The target is a lipocalin-like domain-containing protein from Mucilaginibacter.

Target sequence: MKNGKNNVAGTWLMVSAQFDPGGKNVPIYGPNAKGLLIFTEDLYFTDIITDLDIPKFASNDRLNGTPEEYEAVATRSFGVYGTYTVDEEGDFFNEHLIAGSFPNWNDTRRDRSQNRIVVYGDELKEQLTLDDGSEALFIWKRAT

Starting nanobody (VHH), numbered sequentially along the chain: EVQLVESGGGLVQAGGSLRLSCVASGIFIKYTLLAWYRQPPGNERDWVATITSDETFYADSVKGRFTVSRDNAKNTLYLQMNSLEPEDTATYYCWDFFRNIWGQGTLVTVSS

Modelled complex:
Amino acid sequence: MKNGKNNVAGTWLMVSAQFDPGGKNVPIYGPNAKGLLIFTEDLYFTDIITDLDIPKFASNDRLNGTPEEYEAVATRSFGVYGTYTVDEEGDFFNEHLIAGSFPNWNDTRRDRSQNRIVVYGDELKEQLTLDDGSEALFIWKRAT
Amino acid sequence: EVQLVESGGGLVQAGGSLRLSCVASGIFIKYTLLAWYRQPPGNERDWVATITSDETFYADSVKGRFTVSRDNAKNTLYLQMNSLEPEDTATYYCWDFFRNIWGQGTLVTVSS
Repeated sequence: MKNGKNNVAGTWLMVSAQFDPGGKNVPIYGPNAKGLLIFTEDLYFTDIITDLDIPKFASNDRLNGTPEEYEAVATRSFGVYGTYTVDEEGDFFNEHLIAGSFPNWNDTRRDRSQNRIVVYGDELKEQLTLDDGSEALFIWKRAT
Repeated sequence: EVQLVESGGGLVQAGGSLRLSCVASGIFIKYTLLAWYRQPPGNERDWVATITSDETFYADSVKGRFTVSRDNAKNTLYLQMNSLEPEDTATYYCWDFFRNIWGQGTLVTVSS
């Protein structure tokens, strides 16, 4: 659906991903992480985050890692794509995760109560509530 | 199976020191975000300290007195607690952020 206002469409680069116990702003993926979030006008999205400090595999073979190497990748990186909707004001509403690096995400849905996204000009804030009531906050900036 | 097991709690005089340990199994602690929390008697669980791959973070009430560290070869998280006060009396828990798993806790009692 491309006929309405869409405040989230664009290419977004990750500024930070933080867990905030006691206001301390702990970097979830460490100080050297990168992320790319794209919301397309035809209502697809893709999101990739990786900690650049994950050690390279000793084998240089993606399918020949040690258990420790595989665990590092699984813990400190992900990728996912799907579709999304916006409300009448053009703000993020729902998403449908089609596929990703964790198969349990496949064909699942989230709404704004589970993943709150707000856009302020060239800044996108993504807020997740964790099981202990604390918040994870992702800050993204518009690439162009 | 993934487990976190705390130890090293006990009774200590005010001004004393203790070192708590949290031994992990089924994971490599090097790549996760680990934290210490404490629950004083009759109170809610409070954050104490967090260690990432590169940095440590502390609650204001323990900064300068407590040190979080880890030994990756032993897959063990530590909390060195110095200059203990009666207000530090609590059950201390370790926690893995990414997995949202907790240990069983170890009790620290600081007597005046």

All structures and effects on binding described here are computational predictions, not measurements.

## Mutant 1: position 32

The change p.Thr32Met in CDR1 scores far below the starting design and is dropped. Thr32 only grazes the target's Thr75, yet with methionine the prediction finds no reliable binding arrangement. So slight a contact does not explain the loss, though the longer side chain may lack room.

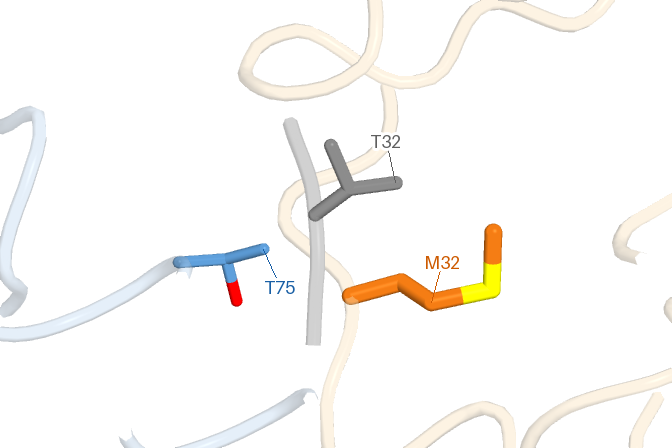
p.Thr32Met near the target's Thr75, with the old side chain in gray, the new one in orange and target residues in blue. In every panel, a dashed line is a polar contact in that particular model; the text goes by what most predictions agree on, which may be fewer bonds.

## Mutant 2: positions 27 and 58

Together, p.Ile27Thr in CDR1 and p.Tyr58Phe in CDR2 rank about level with the starting design, so neither is kept. Ile27 just brushes the target's Glu71, whereas threonine hydrogen-bonds to it. Position 58 stays at the fringe of the target's Lys24. The added hydrogen bond brings no net gain in this pairing.

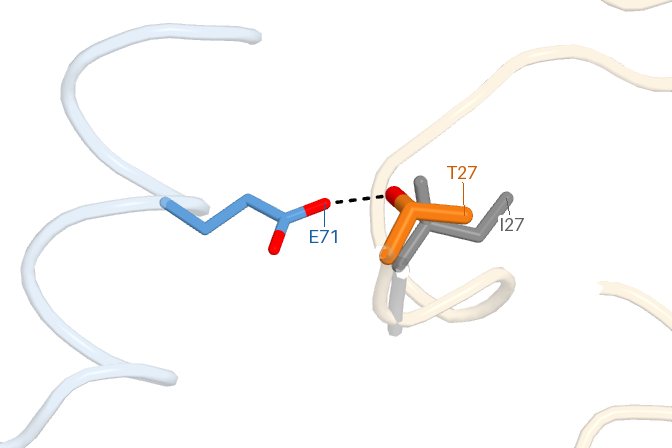
p.Ile27Thr beside the target's Glu71.

## Mutant 3: position 53

With p.Ser53Asp in CDR2, the mutant comes out ahead in the prediction and becomes the working design. Ser53 has no consistent contact with the target, while aspartate forms a salt bridge with the target's Arg76. It also sits near the target's negatively charged Asp51, but the attraction apparently outweighs that repulsion.

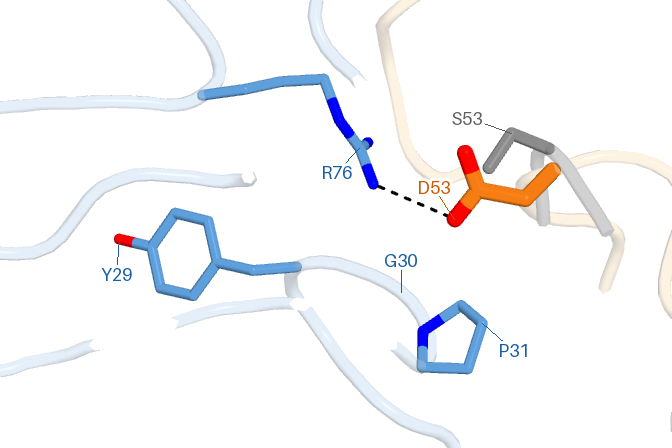
p.Ser53Asp with the target's Tyr29, Gly30, Pro31 and Arg76.

## Mutant 4: position 33

The CDR1 change p.Leu33Ser is strongly disfavored by the calculation and is discarded. Leu33 rests against the target's Phe19, and the serine mutant has no dependable docked position. A small polar side chain is probably a poor substitute for leucine against an aromatic ring.

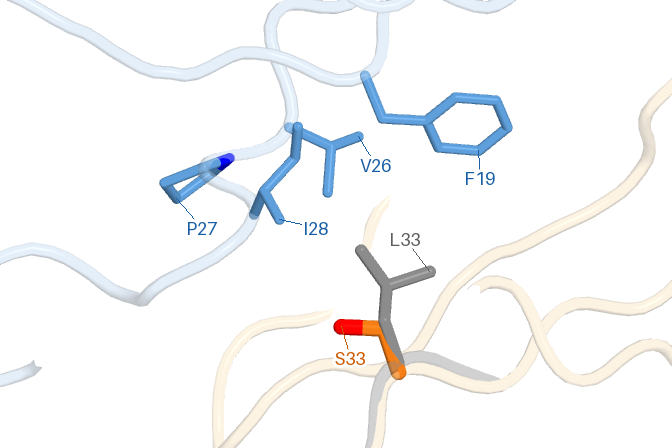
p.Leu33Ser, laid onto the earlier design's pose, with the target's Phe19, Val26, Pro27 and Ile28.

## Mutant 5: position 97

In CDR3, p.Phe97Asp ranks far lower than the working design, which stays as it is. Phe97 lies against a hydrophobic patch formed by the target's Phe19, Ile28 and Leu130. With aspartate, the complex cannot be modelled with confidence. The likely cost is losing the ring's packing while putting a charge among nonpolar groups.

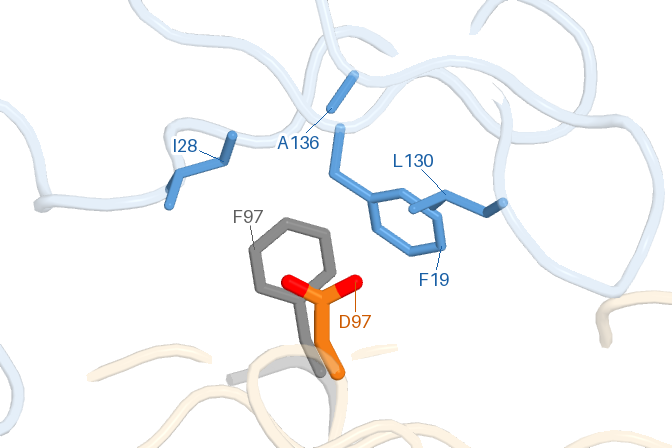
p.Phe97Asp, overlaid on the earlier design's pose, with the target's Phe19, Ile28, Leu130 and Ala136.

## Mutant 6: positions 31 and 58

The mutant combining p.Tyr31Trp in CDR1 and p.Tyr58Arg in CDR2 scores above the working design, and both changes are carried forward. Tyr31 sits against the target's Pro55, Glu68, Ala72 and Arg76, with a hydrogen bond to Glu68 and a backbone hydrogen bond to Arg76. Tryptophan keeps all of this, and its larger ring also reaches the target's Ile54. Arg58, like the tyrosine before it, only skims the target's Lys24. The extra packing is a plausible source of the gain, but neither change is tested alone.

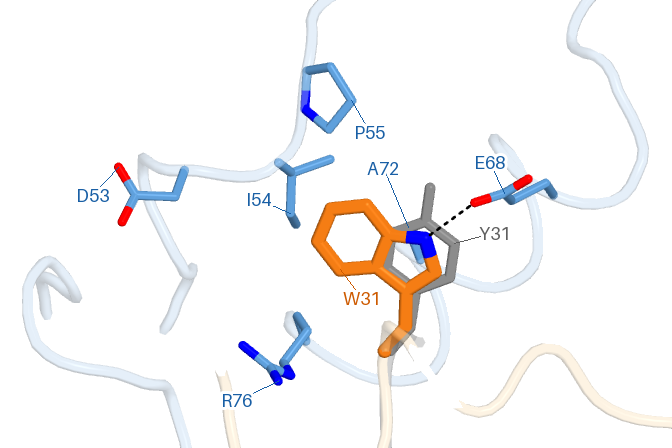
p.Tyr31Trp among the target's Asp53, Ile54, Pro55, Glu68, Ala72 and Arg76.

## Mutant 7: position 52

The calculation favors p.Thr52Ser in CDR2, and it joins the working design. Thr52 makes only glancing contact with the target's Val26, Pro27 and Arg76, whereas serine hydrogen-bonds to the backbone of Pro27. Removing the methyl group may let the hydroxyl approach more closely.

Other contacts shift as well. The binder's Leu33 now meets the target's Ile28, and its Phe97 gains a backbone hydrogen bond to the target's Ser134. Against that, the binder's Asp53 comes near the target's own Asp53, and the binder's Tyr37 and Asn100 lose hydrogen bonds to the target's Asp132 and Asp131, respectively. The benefit may lie partly in this overall resettling.

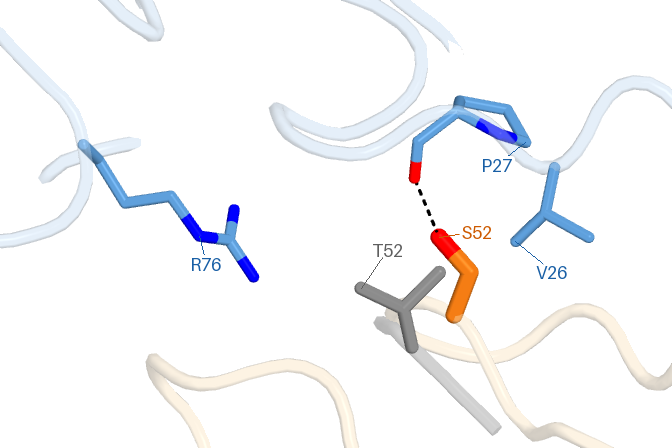
p.Thr52Ser next to the target's Val26, Pro27 and Arg76.

## Mutant 8: position 97

With p.Phe97Ser, the design comes out far behind in the prediction, so phenylalanine stays. Phe97 by now covers the target's Ser134, Glu135 and Ala136 as well as Phe19, Ile28 and Leu130. Serine yields no trustworthy complex. Because serine is neutral, the earlier result with aspartate probably reflects the missing ring and not charge alone.

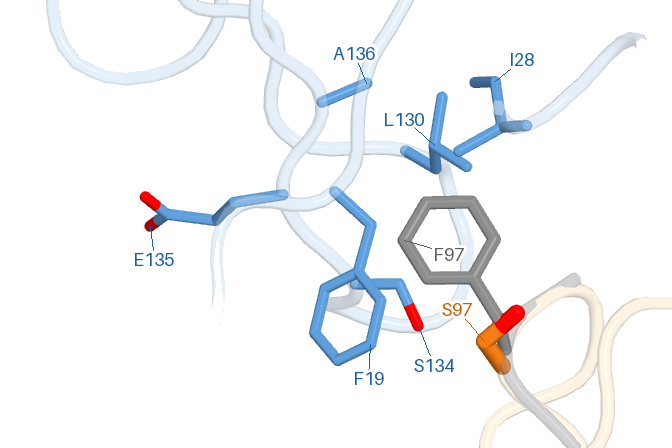
p.Phe97Ser, placed on the earlier design's pose, with the target's Phe19, Ile28, Leu130 and Ser134 to Ala136.

## Mutant 9: position 99

The CDR3 change p.Arg99Asp scores far below the working design and is left out. Arg99 forms a salt bridge with the target's Glu71 and a backbone hydrogen bond to its Asp132. The aspartate mutant has no well-defined placement. Reversing the charge between these acidic residues presumably turns attraction into repulsion.

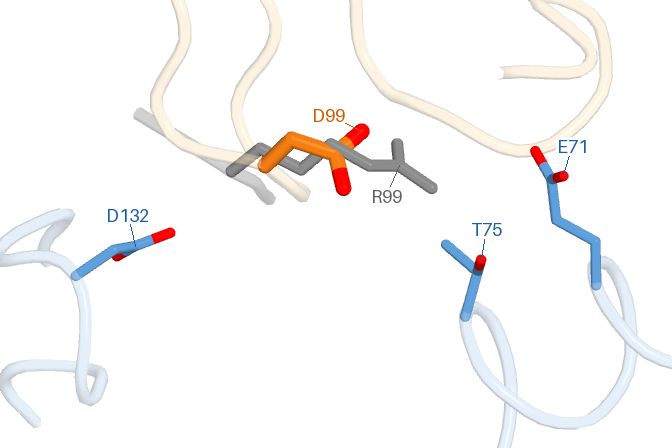
p.Arg99Asp, laid onto the earlier design's pose, with the target's Glu71, Thr75 and Asp132.

## Mutant 10: position 97

The calculation heavily disfavors p.Phe97Gln, which is not kept. The packing of Phe97 on the target's Phe19, Ile28, Leu130 and neighboring strand gives way to an uncertain docking. Glutamine is longer than serine or aspartate, but its polar amide seems no better a replacement for a flat, nonpolar ring.

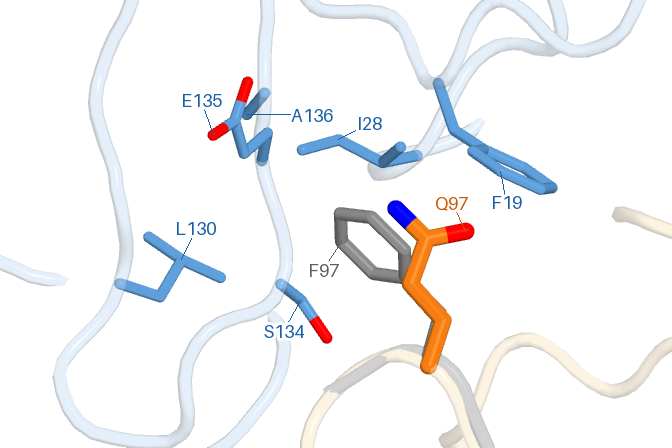
p.Phe97Gln, overlaid on the earlier design's pose, with the target's Phe19, Ile28, Leu130 and Ser134 to Ala136.

## Mutant 11: position 33

The mutant carrying p.Leu33Gly ranks far lower, and leucine is retained. In the working design, Leu33 nestles against the target's Phe19, Val26 and Ile28. Glycine removes the side chain entirely, and no convincing complex emerges. Taken with the serine result, this suggests that the position needs hydrophobic bulk.

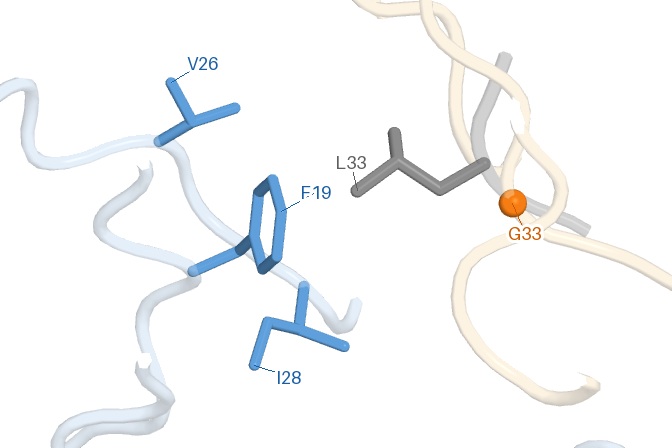
p.Leu33Gly with the target's Phe19, Val26 and Ile28.

## Mutant 12: position 58

In CDR2, p.Arg58Lys scores about the same as the working design, so arginine remains. Both side chains are positively charged and have only marginal contact with the target's Lys24. The tie fits a position at the edge of the interface.

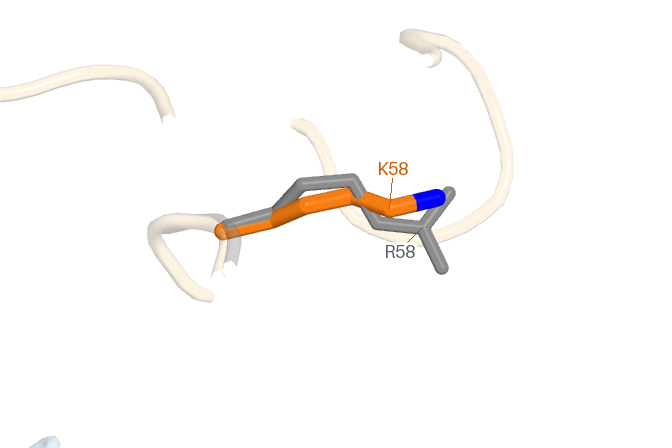
p.Arg58Lys, with no target residue close enough to be drawn.

## Mutant 13: position 28

The CDR1 change p.Phe28Ile comes out far behind in the prediction and is set aside. Phe28 lies along a target helix, against Pro67, Glu68 and Glu71, with a backbone hydrogen bond to Glu71. Isoleucine keeps the glutamate contacts but loses Pro67. In addition, the binder's Trp31 loses its packing and hydrogen bond with the target's Glu68, and Leu33 parts from the target's Ile28. The ring may both cover the proline and help seat the rest of CDR1, which a branched aliphatic side chain seems unable to do.

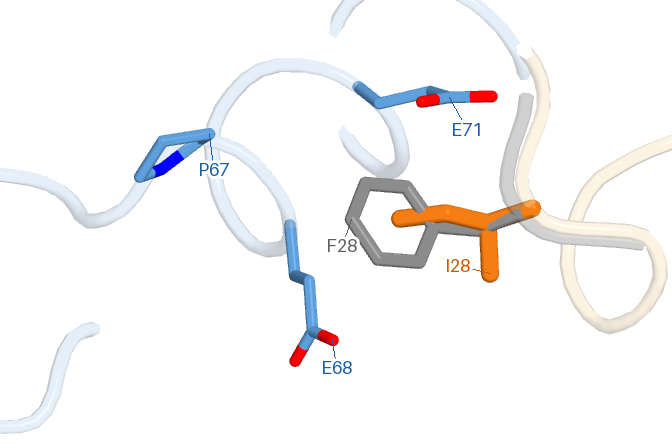
p.Phe28Ile against the target's Pro67, Glu68 and Glu71.

## Mutant 14: position 28

With p.Phe28Ser, the design ranks far lower, and phenylalanine is again kept. Where Phe28 covers the target's Pro67, Glu68 and Glu71, serine leaves the binder without a credible docked position. Serine has the same main-chain groups for hydrogen bonding, so the loss probably comes from the missing ring.

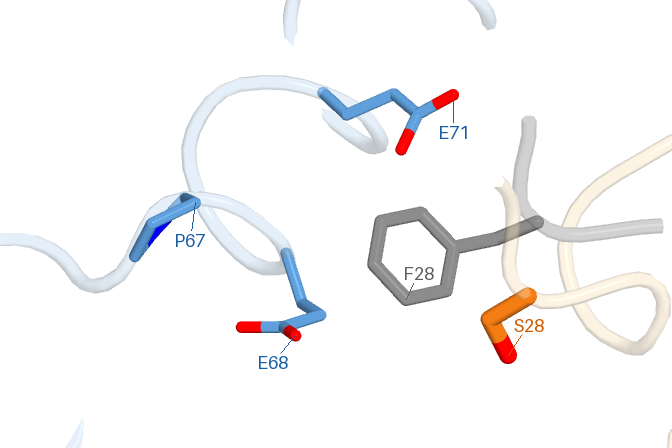
p.Phe28Ser with the target's Pro67, Glu68 and Glu71.

## Mutant 15: position 97

The change p.Phe97Leu scores below the working design and is not adopted. Leucine still meets the target's Phe19, but loses phenylalanine's contacts with Ile28, Leu130 and Ser134 to Ala136. The binder's Leu33 also separates from the target's Val26, and Asn100 loses its packing on the target's Asp132 and a hydrogen bond to that residue's backbone. The drop is milder than with the polar replacements, suggesting that hydrophobicity helps but the ring's size and shape are needed to span the patch.

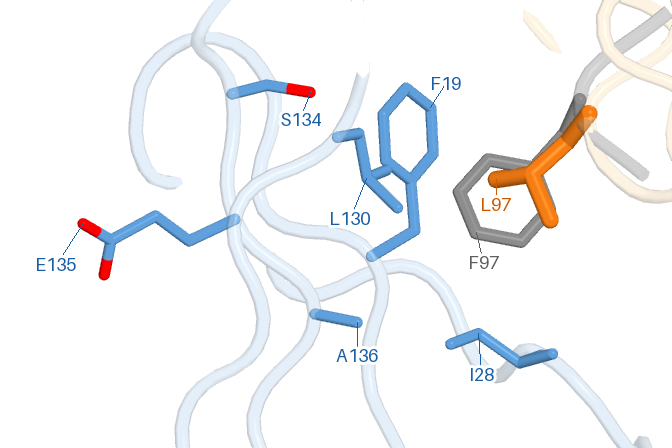
p.Phe97Leu with the target's Phe19, Ile28, Leu130 and Ser134 to Ala136.

## Final design

The best design comes from mutant 7 and carries p.Tyr31Trp, p.Thr52Ser, p.Ser53Asp and p.Tyr58Arg. It scores far above the starting design, with a confidently predicted interface.

Final sequence: EVQLVESGGGLVQAGGSLRLSCVASGIFIKWTLLAWYRQPPGNERDWVATISDDETFRADSVKGRFTVSRDNAKNTLYLQMNSLEPEDTATYYCWDFFRNIWGQGTLVTVSS

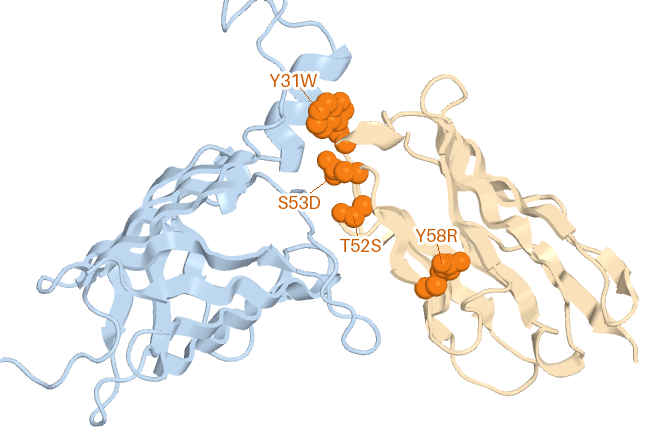
The final complex, with the target in pale blue, the binder in pale orange and side chains that differ from the start as orange spheres.

## What the target wants

The predictions favor nonpolar cover for the target's patch around Phe19, Val26, Ile28 and Leu130, supplied by an aromatic ring at binder position 97 and leucine at 33. Along the target's helical surface, they favor phenylalanine at 28 over Pro67 and a large aromatic at 31, where tryptophan also reaches Ile54.

The preferred polar partners are arginine at 99 for the target's Glu71, aspartate at 53 for its Arg76, and serine at 52 for the backbone of its Pro27. The binder's Trp47, Phe57, Trp95 and Phe98 add packing, Asp60 pairs with the target's Lys24, and Asn100 meets its Asp132, but none of these is tested by substitution. Position 58 appears tolerant.

The calculations argue against small or polar side chains at 28, 33 and 97, aliphatic substitutes for either phenylalanine, a negative charge at 99, and methionine at 32.